Biochemist: The target is a bacterial shikimate kinase: MKNIILTGFMGTGKSSVGRRLARELNLKFIDTDDLIEKEAGIPIAQIFSQFGEAYFRRLESKVVNKISSDTDVVISTGGGAIVNPENLEALKKSGIVICLTASIDAILIRIGEGDERPLVSQGDKREVISNLLQVREPFYKKADFIIDTTTKTVGEVVKEIKKIVS

The starting binder is a nanobody: QVQLVESGGGVVQPGRSLRLSCAASGFISILDLMGWYRQAPGKQRELVASIIVINDKTYYADSVKGRFTISRDNSKNTMYLQMNSLKPEDTAVYYCAKIGVRGGGSLDTVWGQGTQVTVSS

Folding the sequences together gives this model.
């Protein structure tokens, strides 16, 4: 069976959907962020603060190359992974790439209230996320399929994916 | 790592102009935003203007539309904020920011040290 790759912006349900999908299909589930942290020996937040984004992106590409040689796995990737065309090509060669999307409001609810007496307001945070999504949208459209999760349960999304891959 | 240094702040009378600069050193991804925020004492930091690195598309807060202009000079790795028709309510510390997405699903914001803008008669 070809791999099933879930990608998309934060708050779209990639991990929840991926884990349930893998369970229902009796496949392994792999989260590339977990593999990146294992490779680095430190959390992703520390990778960024100590080594920067360029270093993180090199680790990400290394991990993507490794897992693209696997078969019969459900893979969750970070939302920036498929922006690199070599990563996207490797993932598409290994399986079906599905981008999960959601409305900005759904994303804000799902990522939670990380702001207490915050440096930045929720309205400004909404604007920033909207712009970051807009930048990524052309790359997400390069996925094989796009599923909007805004009003769907994890089970409904999994059912949709099963139809696509059958 | 990215470092951001703002300059160009000062004290001006209402109706006057200032131009802020943000010099960046280090890698800035084409997926990132650059932006100007401001913070008055006791208030939250607010987004004033932003620019998308890949295509220079801009956003402005309603309070500054038509008066402020954000721009970039990629050859100098520098962002600017042209502030015209300044009002007393524009008084704040202005911060340059680079905003990206960290792996693991959170925002990654790098801040400058800030430059004071004071608009008073």
């Amino acid at each position: 069976m070809k791999n099933i790759i879930l990608t998309g912006f934060m708050g779209t349900g990639k991990s929840s959907v991926g884990r349930r999908l893998a369970r229902e299909l009796n496949l392994k589930f792999i989260d590339t962020d977990d593999l990146i942290e294992k490779e680095a020996g430190i959390p992703i937040a520390q990778i960024f603060s100590q080594f920067g984004e360029a270093y993180f992106r090199r680790l990400e590409s290394k991990v993507v190359n490794k897992i693209s040689s696997d078969t019969d796995v459900v893979i969750s990737t970070g939302g920036g992974a498929i922006v690199n065309p070599e990563n996207l090509e490797a993932l598409k060669k290994s399986g079906i790439v599905i981008c999960l999307t959601a409305s900005i409001d759904a994303i804000l609810i799902r990522i939670g209230e990380g702001d207490e007496r915050p440096l930045v307001s929720q309205g400004d945070k909404r604007e920033v996320i909207s712009n970051l999504l807009q930048v990524r949208e052309p790359f997400y459209k390069k996925a094989d399929f796009i599923i909007d999760t805004t009003t769907k349960t994890v089970g409904e999304v999994v059912k949709e994916i099963k139809k696509i891959v059958s | 790592q990215v470092q951001l240094v703002e300059s160009g702040g000062g004290v001006v009378q209402p109706g006057r102009s200032l131009r802020l600069s943000c010099a960046a050193s280090g890698f800035i991804s084409i997926l990132d935003l650059m932006g100007w925020y401001r913070q008055a004492p006791g208030k939250q930091r607010e987004l004033v203007a932003s620019i998308i690195v890949i295509n220079d598309k801009t956003y402005y807060a309603d309070s500054v539309k038509g008066r402020f202009t954000i721009s970039r000079d990629n050859s100098k790795n520098t962002m600017y904020l042209q502030m015209n028709s300044l009002k007393p309510e524009d008084t704040a510390v202005y911060y340059c920011a680079k905003i990206g997405v960290r792996g693991g699903g959170s925002l990654d914001t790098v801040w400058g040290q800030g430059t004071q803008v004071t608009v008073s008669s």

Where do they meet?

Structural biologist: The structures and outcomes here are all model predictions, unverified by experiment. Numbering runs sequentially along each chain, with no antibody scheme. The binder's CDR1 and CDR2 loops meet the target helix around V128 to R136, its framework lies against target L119 to S121, and CDR3 reaches target M10, D33 and F48.

Biochemist: What happens with Y59N, V101Y and D108M?

Structural biologist: In CDR2, Y59 rests against target E127. In CDR3, V101 sits among target F9, M10, L132 and R136, while D108 grazes target F48. The candidate ranks far lower than the start, with no reliable pose. Tyrosine may be too bulky at 101, but any of the three substitutions could be responsible.

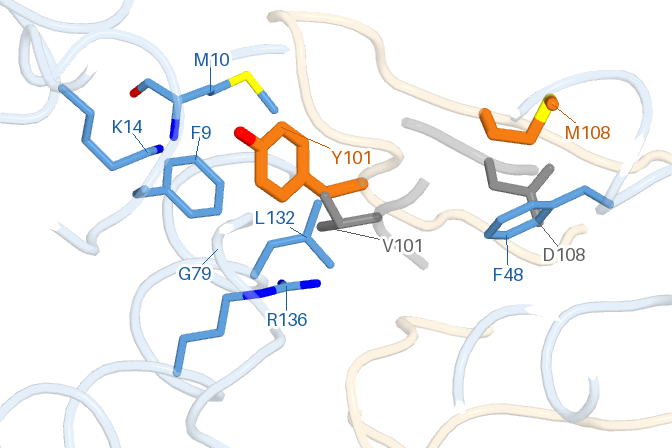
V101Y and D108M near target F9, M10, F48 and R136, with old side chains gray, new ones orange and target residues blue. In every panel, a dashed line is a polar contact in that particular model; a bond that most other predictions lack is treated as absent in the text.

Biochemist: And G105A with L107K, in CDR3?

Structural biologist: G105 brushes target M10, and L107 lies against target M10 and K125. This pair is predicted to bind far worse than the start, again without a dependable pose. Lysine may be replacing hydrophobic packing with repulsion from target K125, or position 105 may have little room.

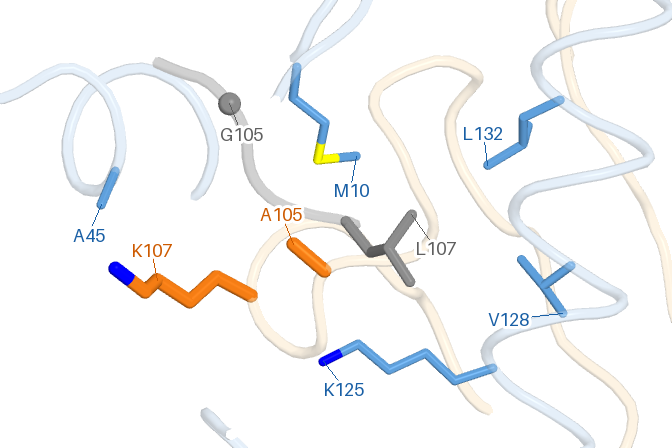
L107K and G105A laid onto the earlier pose, near target M10, K125 and V128.

Biochemist: What about R102G alone?

Structural biologist: This CDR3 arginine leans on target A45 and F48. The candidate ranks about the same, so the start remains the running best. Glycine keeps only a faint touch on F48, suggesting that arginine's packing brings little net benefit.

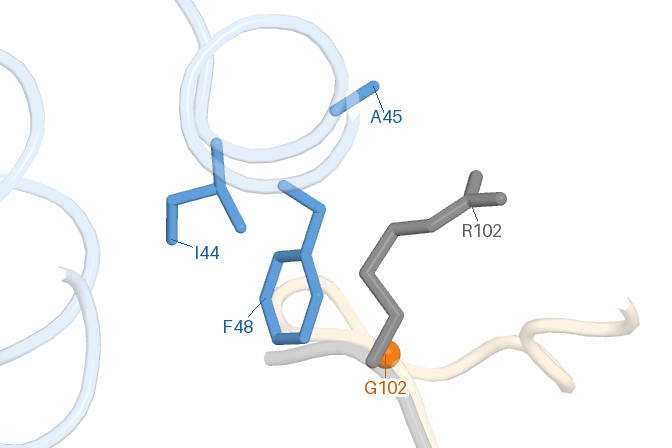
R102G beside target I44, A45 and F48.

Biochemist: And R102M with D108N?

Structural biologist: Both old residues border target F48, with R102 also on target A45. The pair is predicted to improve binding and becomes the running best. M102 covers target I44 as well as A45 and F48, while N108 still only grazes F48. A flexible, uncharged side chain plausibly suits this hydrophobic patch, though removing the charge at 108 may contribute.

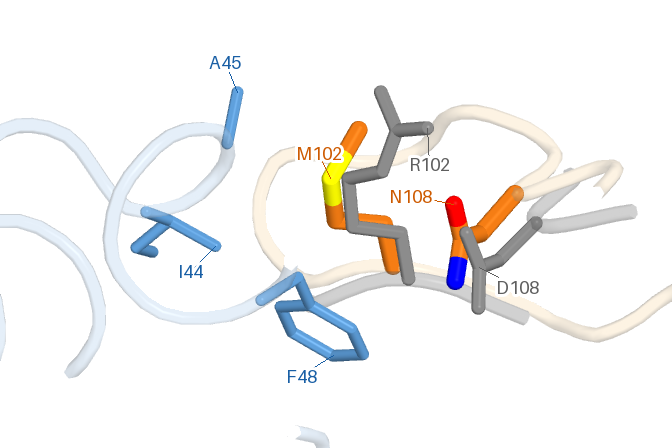
R102M and D108N beside target I44, A45 and F48.

Biochemist: How do K57R and M102V fare?

Structural biologist: K57, in CDR2, hydrogen bonds to target Q134, and M102 covers that same patch. This candidate ranks lower than the running best. Arginine keeps the bond, and binder G104 gains a backbone bond to target K14, but valine reaches only target I44 and F48. Its short, branched shape may fit less well, although its effect is not isolated.

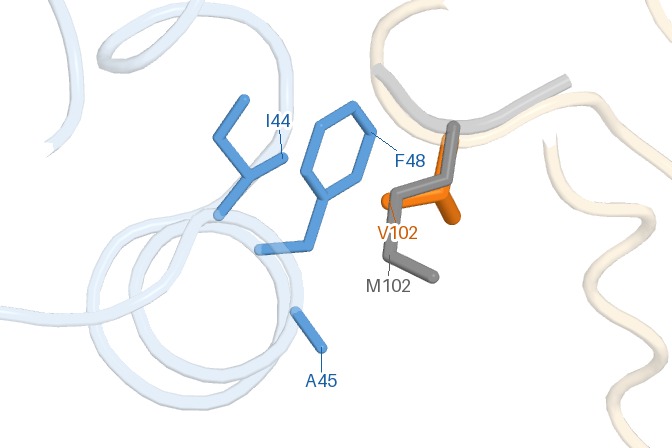
M102V beside target I44, A45 and F48.

Biochemist: What does I52R do in CDR2?

Structural biologist: I52 sits against target N131 and V135. The substitution is predicted to bind better and is carried forward. Arginine retains the V135 contact and hydrogen bonds to target N131 and Q134. Pairing with these amides, which isoleucine's side chain cannot do, probably outweighs binder L31 losing its contact with V135 and its backbone bond to target R136.

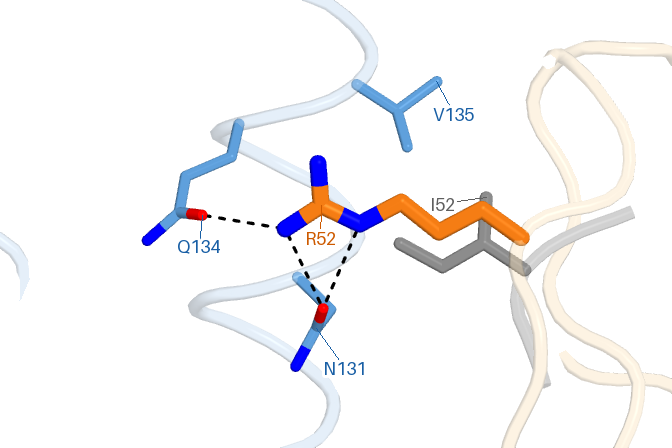
I52R beside target N131, Q134 and V135.

Biochemist: And G104A with G105N?

Structural biologist: The backbone of G104 hydrogen bonds to target D33, and G105 skims target M10. Predicted binding is essentially unchanged, and neither is kept. A104 adds a backbone bond to target K14, N105 lightly touches target M10, G11 and K14, and binder L31 regains its bond to target R136. These extra contacts bring no evident gain.

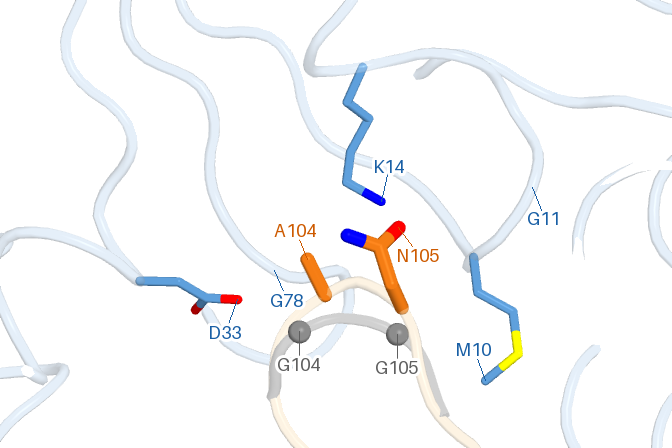
G104A and G105N near target M10, G11, K14 and D33.

Biochemist: What about D32N, R52Q and G104K?

Structural biologist: D32, in CDR1, sits near the like charge of target E53. R52 bonds to target N131 and Q134, and G104 to target D33. The candidate ranks higher and becomes the running best.

N32 now hydrogen bonds to E53. Q52 keeps both of arginine's bonds, so they appear not to need a charge. K104 keeps the backbone bond, lies along D33 and forms salt bridges with target D34 and E37. Binder L31 and K57 also recover their bonds to target R136 and Q134, respectively. A better match to the acidic surface is a likely reason, but no single substitution can take the credit.

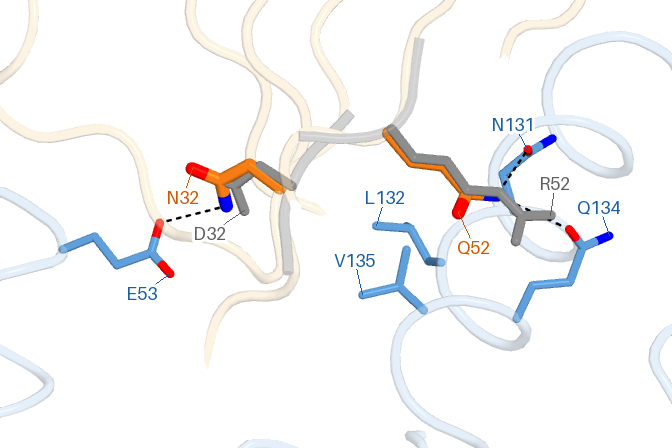
R52Q and D32N with target E53, N131, Q134 and V135.

Biochemist: How about N32H, K104Y and L107Y?

Structural biologist: N32 bonds to target E53, K104 bridges to target D34 and E37, and L107 contacts target M10, K125 and I129. Together the substitutions are predicted to impair binding. H32 keeps its bond, but Y104 trades salt bridges for hydrogen bonds and packing, and Y107 loses M10. Y104 also meets target I44, which binder M102 gives up. Lost charge pairing or disturbed hydrophobic packing could explain the drop.

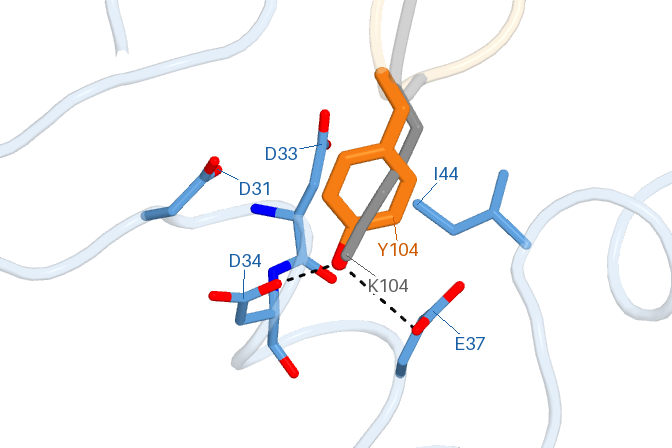
K104Y among target D33, D34, E37 and I44.

Biochemist: And L33I with G105V?

Structural biologist: L33, in CDR1, nestles against target V128, N131 and L132, while G105 grazes target M10 and I111. This candidate ranks far lower than the running best. The pose shifts: I33 retains only V128, V105 has no stable contact, and the framework loses contacts with target P118 and V120. Both new side chains branch close to the backbone, which either position may struggle to accommodate.

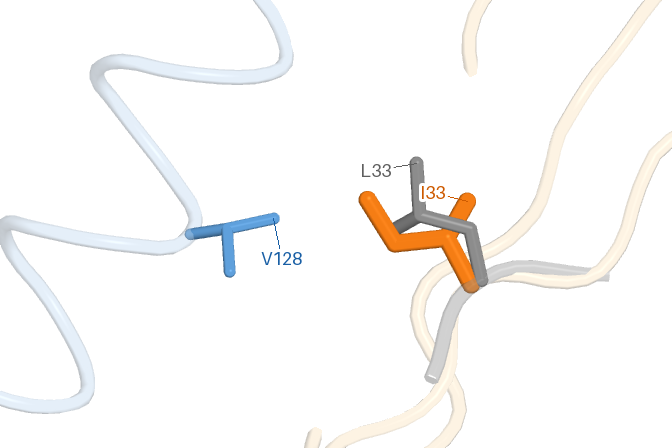
L33I beside target V128, with the old binder laid onto the new pose.

Biochemist: What do K98E and S106G do in CDR3?

Structural biologist: K98 forms a salt bridge with target E53, and S106 brushes target M10. The pair ranks about level with the running best and is not adopted. G106 still brushes M10, while E98 now faces a like charge. The contacts do not explain why that reversal is tolerated.

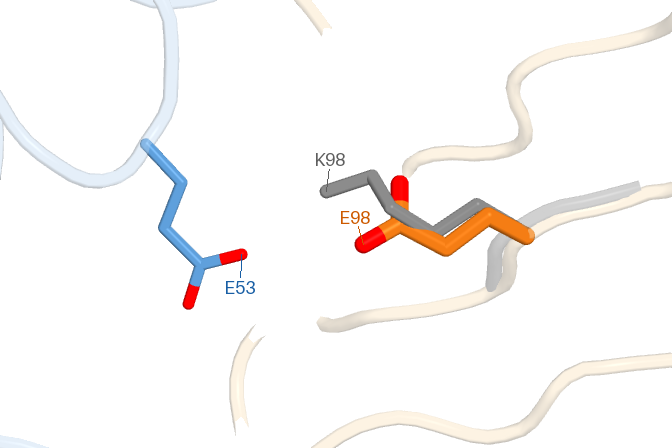
K98E beside target E53.

Biochemist: And F27I, in CDR1?

Structural biologist: F27 rests on target A54. Predicted binding hardly changes, and phenylalanine stays. Isoleucine makes no lasting target contact, so the A54 contact probably matters little, though new contacts from framework Q44 to target L119 and V120 might compensate.

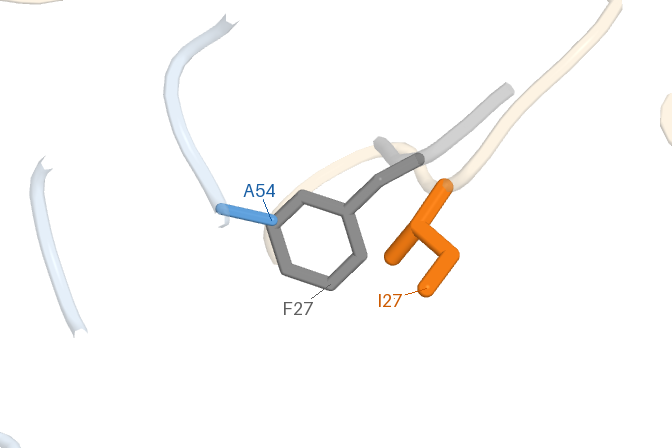
F27I beside target A54.

Biochemist: What about L31I with V101A?

Structural biologist: L31, in CDR1, contacts target V83 and R136, and V101 meets target F9, M10 and R136. The candidate ranks about the same, leaving the running best in place. I31 adds target V135 but loses the backbone bond to R136, and A101 keeps only F9. A smaller residue at 101 seems tolerable, at least in this pairing.

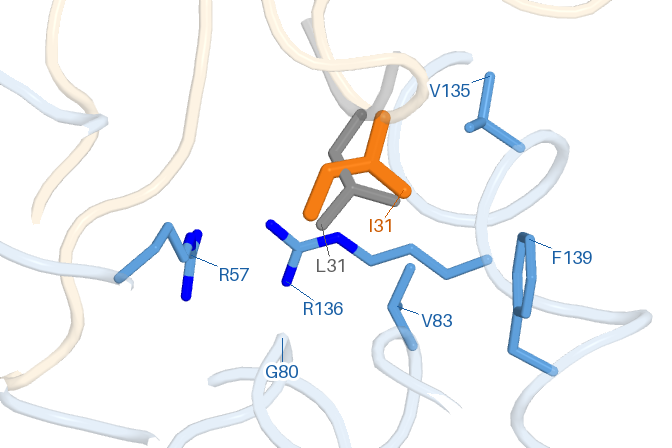
L31I near target V83, V135 and R136.

Biochemist: How do S29D, L31D and N32D fare?

Structural biologist: Within CDR1, S29 skims target E53, N32 hydrogen bonds to it, and L31 lies on target V83 and R136. The candidate is predicted to bind worse than the running best. D29 and D31 form salt bridges with target R57 and R136, respectively, but all three aspartates sit near E53. Repulsion and the cost of stripping water from these charges probably exceed the gains.

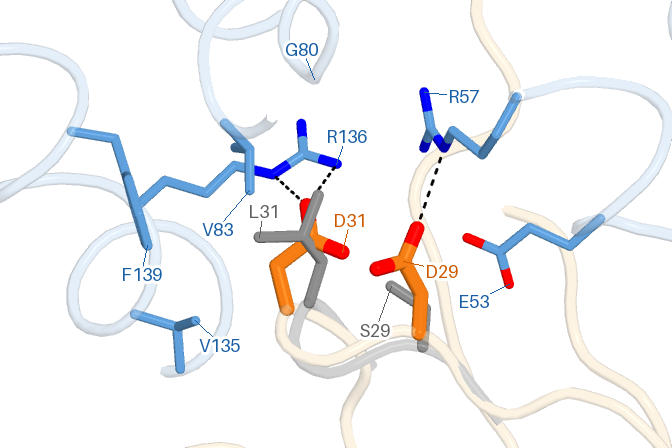
L31D and S29D near target E53, R57, V83 and R136.

Biochemist: And F27W, S29R and K98R?

Structural biologist: F27 touches target A54, while S29 grazes target E53 and K98 pairs with it. This combination ranks lower than the running best. W27 loses steady contact, R98 keeps the salt bridge, and R29 lies against both E53 and target R57. Repulsion from R57 may hurt, but contacts also shift elsewhere, so the cause is uncertain.

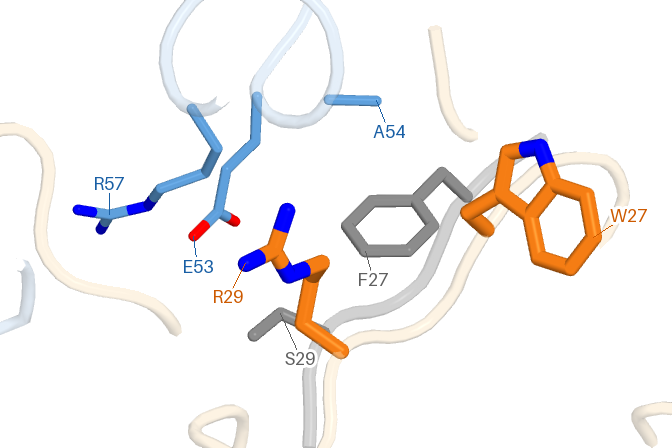
S29R and F27W near target E53, A54 and R57.

Biochemist: What happens with L33W and Y59F?

Structural biologist: L33 contacts target V128, N131 and L132, and Y59 contacts target E127. The pair is predicted to bind far worse than the running best. Both new residues keep those partners, yet binder L31, Q44 and R45 lose hydrogen bonds to target R136, P118 and L119, respectively. Bulky tryptophan may wedge the surfaces apart, though losing tyrosine's hydroxyl could also matter.

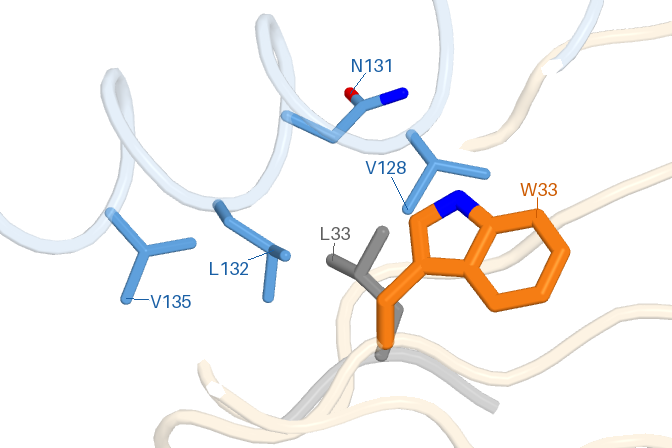
L33W against target V128, N131 and L132.

Biochemist: And I54V, in CDR2?

Structural biologist: I54 lies against target V135 and F139. The ranking is about the same, and isoleucine stays. Valine keeps V135 but no longer reaches F139, which suggests that contact is dispensable.

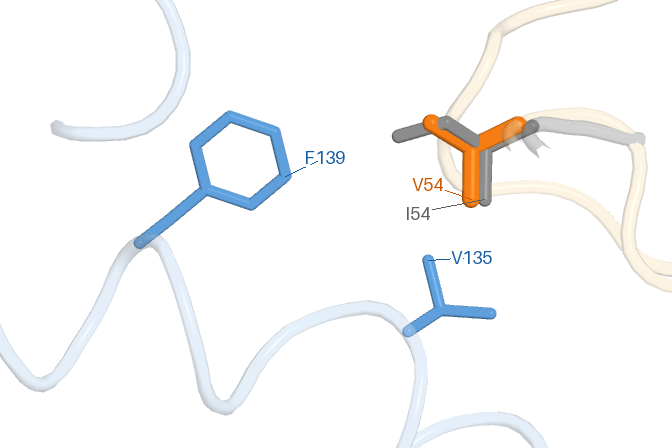
I54V beside target V135 and F139.

Biochemist: Which design is best overall?

Structural biologist: The one carrying D32N, I52Q, R102M, G104K and D108N. It has a confidently modelled interface and is predicted to bind far better than the start: QVQLVESGGGVVQPGRSLRLSCAASGFISILNLMGWYRQAPGKQRELVASIQVINDKTYYADSVKGRFTISRDNSKNTMYLQMNSLKPEDTAVYYCAKIGVMGKGSLNTVWGQGTQVTVSS

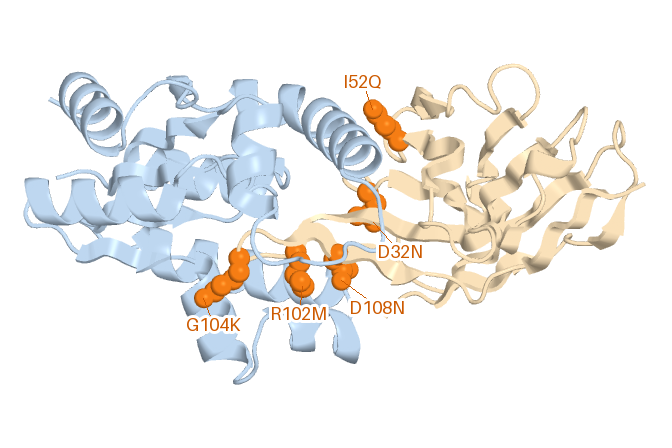
The final complex, with the target pale blue, the binder pale orange and side chains that differ from the start as orange spheres.

Biochemist: So what does this target want from a binder?

Structural biologist: The predictions favor a hydrogen-bonding side chain, arginine or glutamine, at binder position 52, facing target N131 and Q134. I52R is the only gain traced to a single substitution. From combined substitutions, they favor methionine at 102 on target I44, A45 and F48, with asparagine nearby at 108, lysine at 104 beside target D34 and E37, and a neutral amide at 32 facing target E53.

They also favor keeping binder L33 against the target helix, L107 by target M10, and the framework's bonds to target P118 and L119. Binder positions 27, 54 and 98 look more forgiving. The features to avoid, all inferred from combined substitutions, are clustered acids in CDR1, arginine at 29, aromatic bulk at 33, 101, 104 or 107, lysine at 107, and branching near the backbone at 33, 102 or 105.